# Side-chain swaps in a minibinder against NatC

The target was the N-terminal methionine N(alpha)-acetyltransferase NatC.

Target sequence: MPILYTDPHSGIYVRPYRDEADLQQIVPLIATDLSEPYSIYTYRYFIYNWPKLCLLAFSDEECVGTIVCKLEPYSQDTIRGYIAMLAVKEGYRRQGIGSRLVQLAVRLMLDDKCDEVTLETEITNKSALALYERLGFCRDKRLLRYYLNGVDAFRLKLWLTPKKWVAS

Starting minibinder: NSPNDKAYMAEIEELEEELEEEGLSVRVSRVIDDGKTKYEVDFSQKGEPVPLSSKLVDNLEEAVELLEKTLKELQ

Co-folded model of the target and the binder:
Amino acid sequence: MPILYTDPHSGIYVRPYRDEADLQQIVPLIATDLSEPYSIYTYRYFIYNWPKLCLLAFSDEECVGTIVCKLEPYSQDTIRGYIAMLAVKEGYRRQGIGSRLVQLAVRLMLDDKCDEVTLETEITNKSALALYERLGFCRDKRLLRYYLNGVDAFRLKLWLTPKKWVAS
Amino acid sequence: NSPNDKAYMAEIEELEEELEEEGLSVRVSRVIDDGKTKYEVDFSQKGEPVPLSSKLVDNLEEAVELLEKTLKELQ
Repeated sequence: MPILYTDPHSGIYVRPYRDEADLQQIVPLIATDLSEPYSIYTYRYFIYNWPKLCLLAFSDEECVGTIVCKLEPYSQDTIRGYIAMLAVKEGYRRQGIGSRLVQLAVRLMLDDKCDEVTLETEITNKSALALYERLGFCRDKRLLRYYLNGVDAFRLKLWLTPKKWVAS
Repeated sequence: NSPNDKAYMAEIEELEEELEEEGLSVRVSRVIDDGKTKYEVDFSQKGEPVPLSSKLVDNLEEAVELLEKTLKELQ
């Protein structure tokens, strides 16, 4: 699979998922940020169905960031991209890696006729909110007690379809 | 609420229990889309918040049909 991006200063590069060796780097990277781990079924569900929307950022041979997405019909009129997981290794944060992963994934979704992209994040996760809002995502709705620990979520949404598609 | 909503809600509750036995949590939510009441159906792995699938349907009957289809595919 071709490299999608290389940072000219750091040499950090991004490519799509290739095989199970990549999964072995993705799982621990994401699990570090979760209070409860996802099952291997959940990882494989997204990655086997949308491997080109699973991107890995590398520093040399080490995976230092990843994004896991899907793209599917939401309704008769809407194809929705969904960001299921985004993680950047501690020590590599605040270098634009997370923003780059999102931008590349959204570009791939747009090239595949995506109308909108959504995700959920804890209402208290200010760094995630800042990252996505800086990229043009808006707070679409608040989902009460969305997480098992009782924390609400914001659903964030990025519209990609021209305004004539959206009645408001 | 339509006259049939109670029957469809009971059927949804039964399907949700069956899907839970297969390891799949379901959330059915009312949404307003273009001024109309519709229903979003979210499927997730039991105990996990990330939805595996989200679909928008026009009414509760279509939600029932979607849950029935999903359950059949798991069995």

All structures and binding outcomes described here were computed, not measured.

## E40Y

The swap E40Y made predicted binding much weaker than that of the starting design, the initial reference. E40, on the binder's second strand, had formed salt bridges with target R80 and R155, and had both packed against and hydrogen-bonded to target Y74. Tyrosine has no negative charge to offer the arginines, a likely reason why the variant could not be placed reliably on the target.

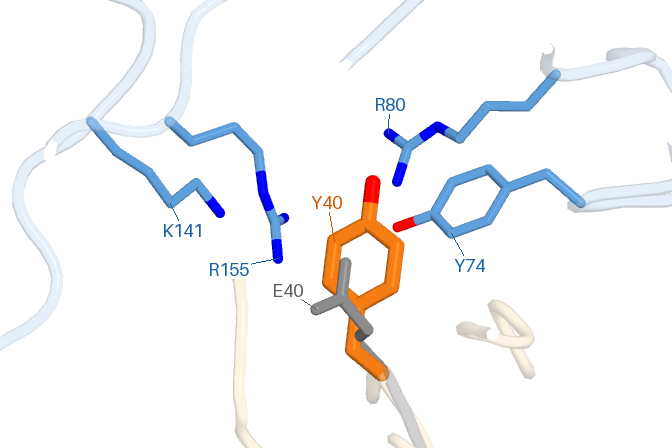
E40Y overlaid on the reference pose, with the old side chain gray, the new one orange, and target Y74, R80, K141 and R155 blue. The close-ups each come from a single predicted structure, whose polar contacts are dashed; a bond that most other predictions lack is treated as absent in the text.

## Q45P

With Q45P, computed binding went down. The glutamine, also on the binder's second strand, had rested against target Y41, and the variant's binding position was uncertain. Proline removes a backbone NH and restricts the chain, so a distorted strand may have mattered as much as the loss of the glutamine.

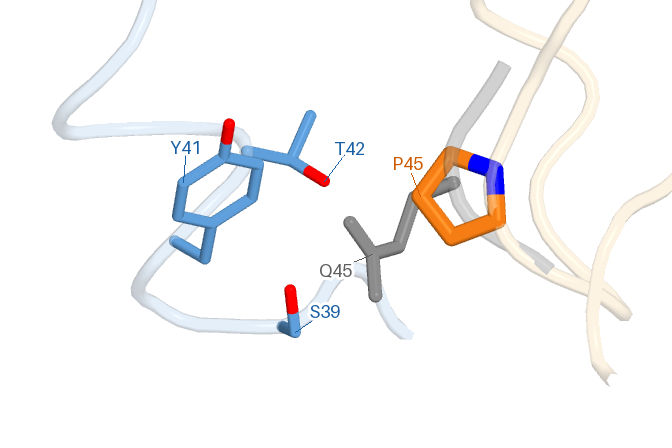
Q45P beside target S39, Y41 and T42.

## E40R/L56H

The pair E40R/L56H was predicted to impair binding severely. Arginine put a positive charge where the binder had faced target R80 and R155. Histidine replaced a third-strand leucine that had packed against target Y74 and S75 and shared a backbone hydrogen bond with Y74. No dependable complex emerged. Charge repulsion was a plausible cause, but this variant could not separate the two swaps.

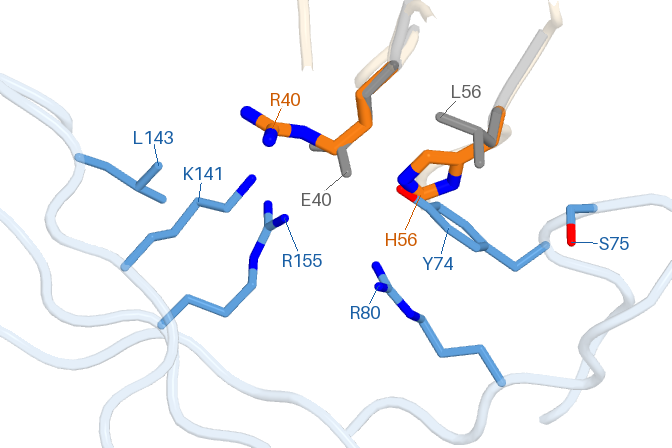
E40R/L56H superimposed on the reference pose, near target Y74, S75, R80 and R155.

## E20A

E20A left predicted binding essentially unchanged. This position lay in the binder's first helix, where neither glutamate nor alanine made lasting contact with the target. Both residues suit a helix, and with no evident gain the reference kept E20.

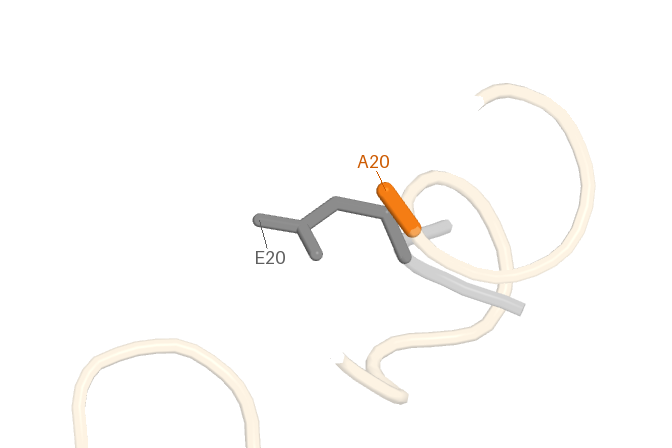
E20A, with no target residue close enough to be drawn.

## E48D/L56Y

The modelled interaction got far weaker with E48D/L56Y. From a binder loop, E48 had lain against target Y38 and hydrogen-bonded to S39 and T42. Aspartate keeps the charge but is one carbon shorter, and may have fallen short of those partners. Tyrosine at binder position 56 also brought a bulky ring to the contact with target Y74 and S75. The variant had no well-defined placement, and either swap could have been responsible.

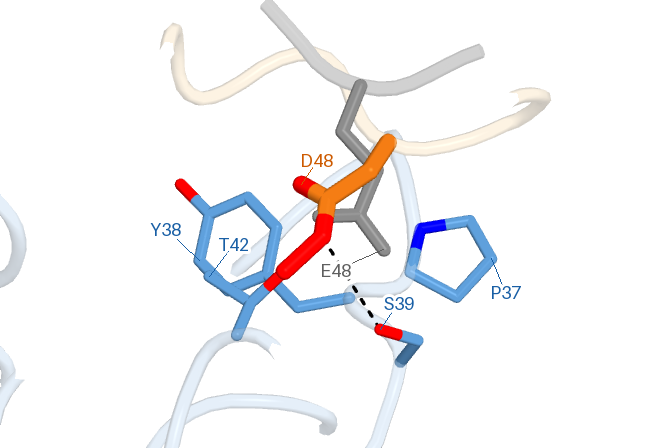
E48D with target P37, Y38, S39 and T42.

## V50A/L56M

Predicted binding was weaker for V50A/L56M. The binder's loop residue V50 had nestled among target Y38, F46, Y82 and A84, a largely aromatic patch that alanine would fill less completely. Methionine kept binder position 56 hydrophobic but made it longer and more flexible. Poorer packing at either site might explain the result, although the complex was too uncertain to show it.

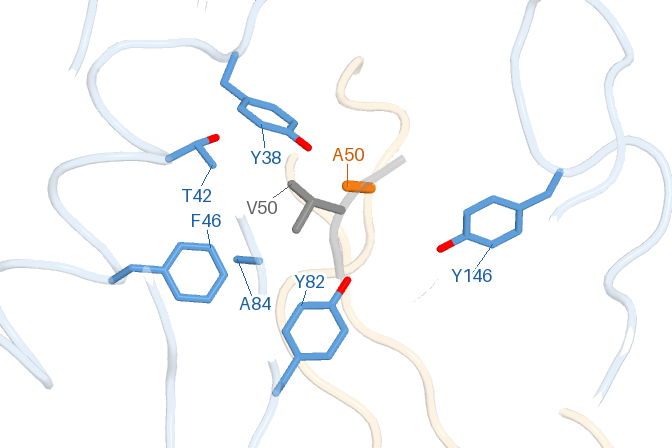
V50A among target Y38, F46, Y82 and A84.

## L56I

On its own, L56I was expected to hurt binding. Isoleucine matches leucine in size but branches closer to the backbone, which may have disturbed the fit against target Y74 and S75. The new contacts could not be established. Position 56 of the binder thus appeared sensitive to shape as well as hydrophobicity, and the starting design remained the reference.

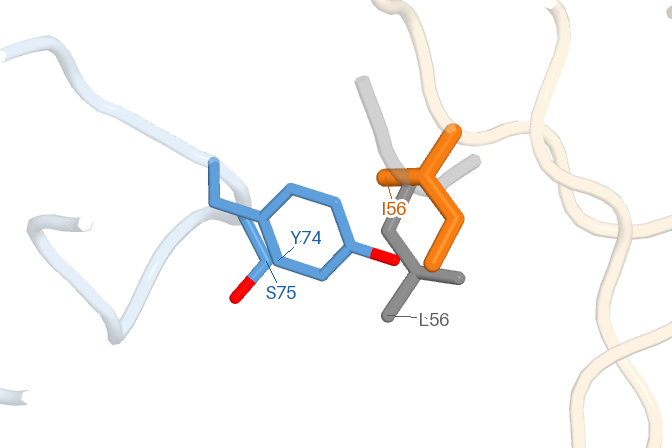
L56I next to target Y74 and S75.

## A7E/P51I

With A7E/P51I, computed binding went up sharply. Position 7, in the binder's first helix, had no persistent target contact before or after. In the binder's loop, P51 had simply packed against target Y82. I51 kept that contact, reached target E120 and added a backbone hydrogen bond to Y82. Replacing proline frees a backbone NH and gives the loop more latitude, which made P51I the likelier source of the gain, though neither swap was tested alone.

Other contacts shifted too. Binder R27 left target Y146 and hydrogen-bonded to the backbone of L144, while binder S29 gained a hydrogen bond to target K141. Binder Q45 lost its contact with target Y41, and binder P49 its backbone hydrogen bond to target Y146. This variant became the reference, carrying both swaps forward.

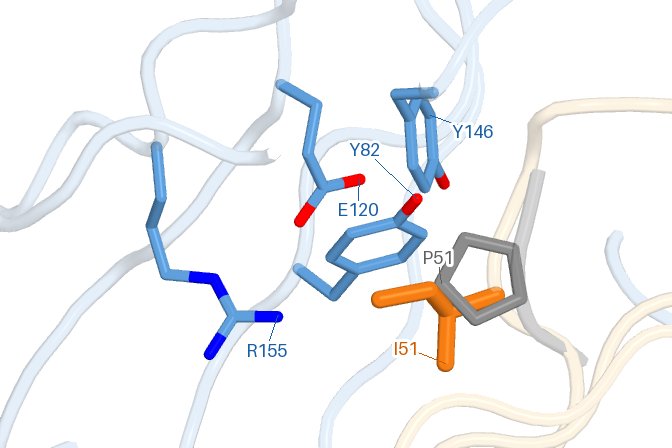
P51I with target Y82, E120, Y146 and R155.

## D33E/V50H

D33E/V50H made the modelled interaction much weaker than in the new reference. Position 33, on the binder's first strand, engaged the target with neither side chain. Binder H50 still touched target Y38, F46 and A84, but lost Y82 and met T42 and M85 instead. Binder P49 regained its hydrogen bond to target Y146. The larger, more polar histidine probably suited this hydrophobic patch poorly despite its new contacts, although a contribution from D33E could not be excluded.

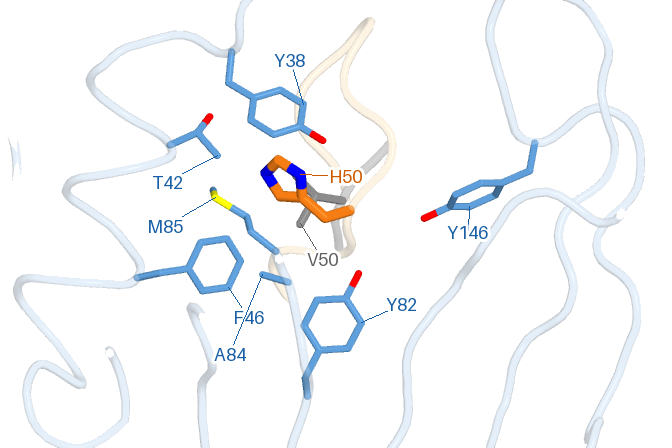
V50H surrounded by target Y38, T42, F46, Y82, A84 and M85.

## E40W

For E40W, computed binding went down steeply. Tryptophan could in principle stack against target Y74 or an arginine, but it could not reproduce the glutamate's salt bridges to target R80 and R155. As with tyrosine, no credible binding arrangement was found, suggesting that aromatic surface was a poor substitute for charge.

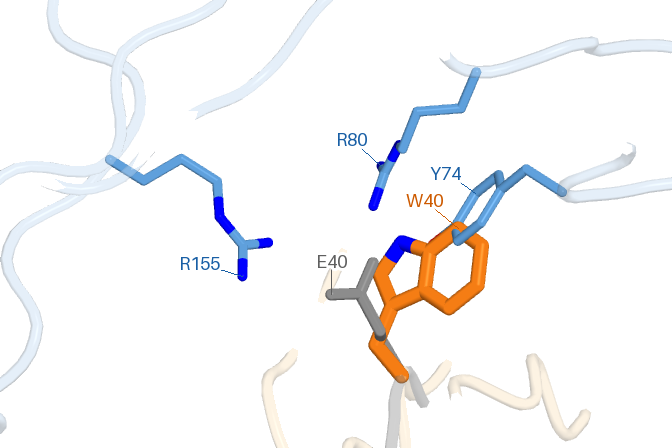
E40W laid over the reference pose, with target Y74, R80 and R155.

## D33R/E40Y

The combination D33R/E40Y was predicted to impair binding greatly, and its position on the target was unresolved. D33R reversed a binder charge that had no regular partner on the target, while E40Y again removed the carboxylate facing target R80 and R155. Since E40Y alone had been very damaging in the starting design, it was probably enough to explain this result.

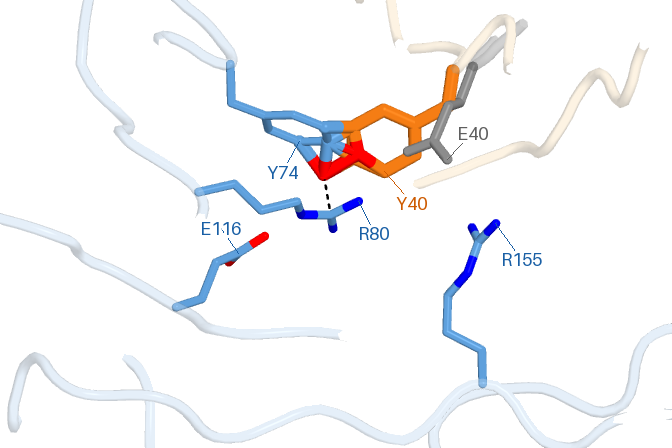
E40Y near target Y74, R80, E116 and R155.

## R27M

Predicted binding stayed about level with R27M. On the binder's first strand, R27 had packed against target L143 and hydrogen-bonded to the backbone of L144. Methionine preserved the packing but lost the bond, while binder P49 recovered its backbone hydrogen bond to target Y146. Either these changes offset each other or the arginine's polar tip contributed little. The reference kept R27.

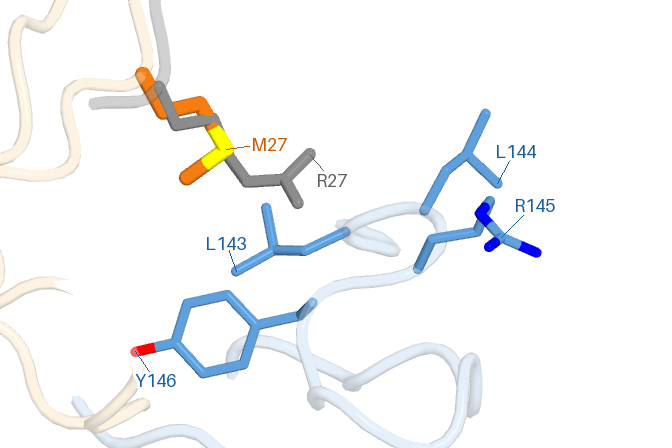
R27M alongside target L143, L144, R145 and Y146.

## E40R

The single swap E40R gave far weaker predicted binding. Where the binder's glutamate had paired with target R80 and R155, arginine presented a like charge, and the variant had no trustworthy placement. Repulsion may have added to the cost, but the similar results with uncharged rings pointed to the missing carboxylate as the common cause.

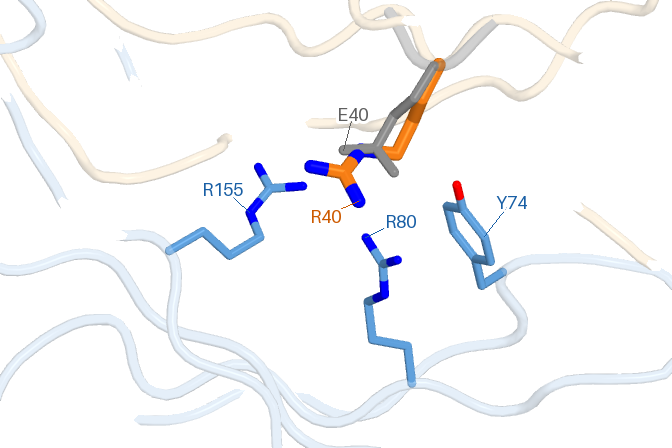
E40R superimposed on the reference pose, beside target Y74, R80 and R155.

## E48Y

E48Y was expected to hurt binding badly. The tyrosine lay against target P37 and Y38, but the glutamate's hydrogen bonds to target T42 and the S39 backbone disappeared. Binder R27 and S29 also lost their bonds to target L144 and K141. In exchange, binder E40 formed a salt bridge with target K141, and binder Q45 and P49 hydrogen-bonded to target T42 and Y146, respectively. These gains did not compensate, suggesting that the glutamate's hydrogen bonds had helped to seat the loop.

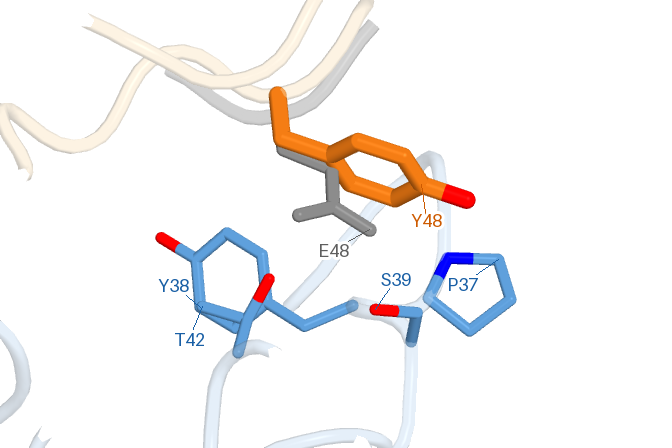
E48Y with target P37, Y38, S39 and T42.

## D33P/E40S

The modelled interaction became much weaker with D33P/E40S, and no stable placement was identified. Serine at binder position 40 was small and polar, but lacked the reach and charge to pair with target R80 and R155 as glutamate had. Proline at position 33 replaced no lasting target contact but may have disrupted the binder's first strand, so the loss could not be assigned to serine alone.

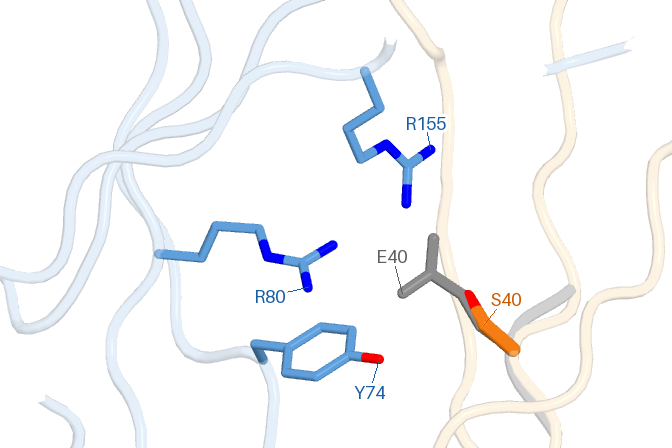
E40S overlaid on the reference pose, near target Y74, R80 and R155.

## S29T

S29T was predicted to improve binding. On the binder's first strand, S29 had hydrogen-bonded to target K141, whereas threonine packed against that lysine. Its extra methyl group may have fitted the lysine's hydrocarbon stem, and threonine's preference for strands may have steadied the backbone. This variant became the reference.

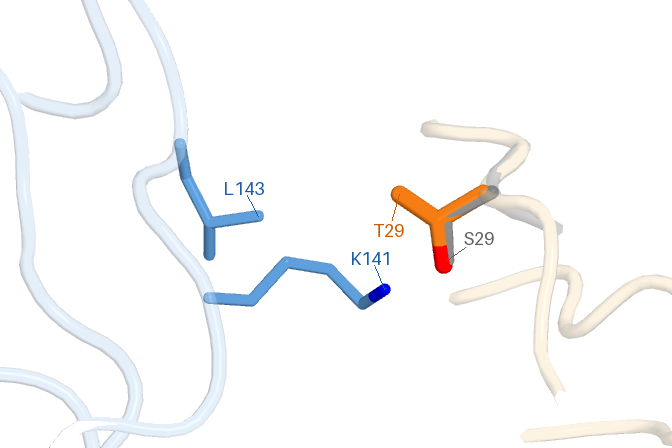
S29T beside target K141 and L143.

## What the predictions favored

The best design carried A7E/S29T/P51I, and its predicted binding was far stronger than that of the starting design, with a confidently modelled interface.

Its sequence: NSPNDKEYMAEIEELEEELEEEGLSVRVTRVIDDGKTKYEVDFSQKGEPVILSSKLVDNLEEAVELLEKTLKELQ

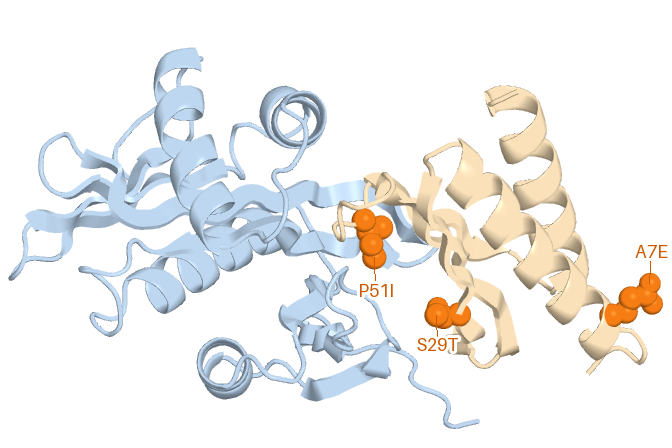
The whole final complex, with the target pale blue, the binder pale orange and the side chains that differ from the start as orange spheres.

The predictions favored glutamate at binder position 40, facing target R80, R155 and Y74, with binder D42 also pairing with R155. They favored another glutamate at binder position 48, hydrogen-bonded to target T42 and the S39 backbone.

The binder's loop and third strand suited aliphatic side chains: V50 among target Y38, F46, Y82 and A84, I51 against target Y82 and E120, and L56 against target Y74. Binder P49 rested on target Y146 and Y147, and binder L52 on target Y45 and F46, though neither was varied. On the binder's first strand, threonine was preferred to serine at position 29, while arginine and methionine served about equally at 27.

The predictions argued against aromatic or positive side chains at binder position 40, tyrosine at 48, proline at 45 and isoleucine at 56. Less directly, because other swaps accompanied them, they disfavored serine at 40, aspartate at 48, alanine or histidine at 50, and the original proline at 51.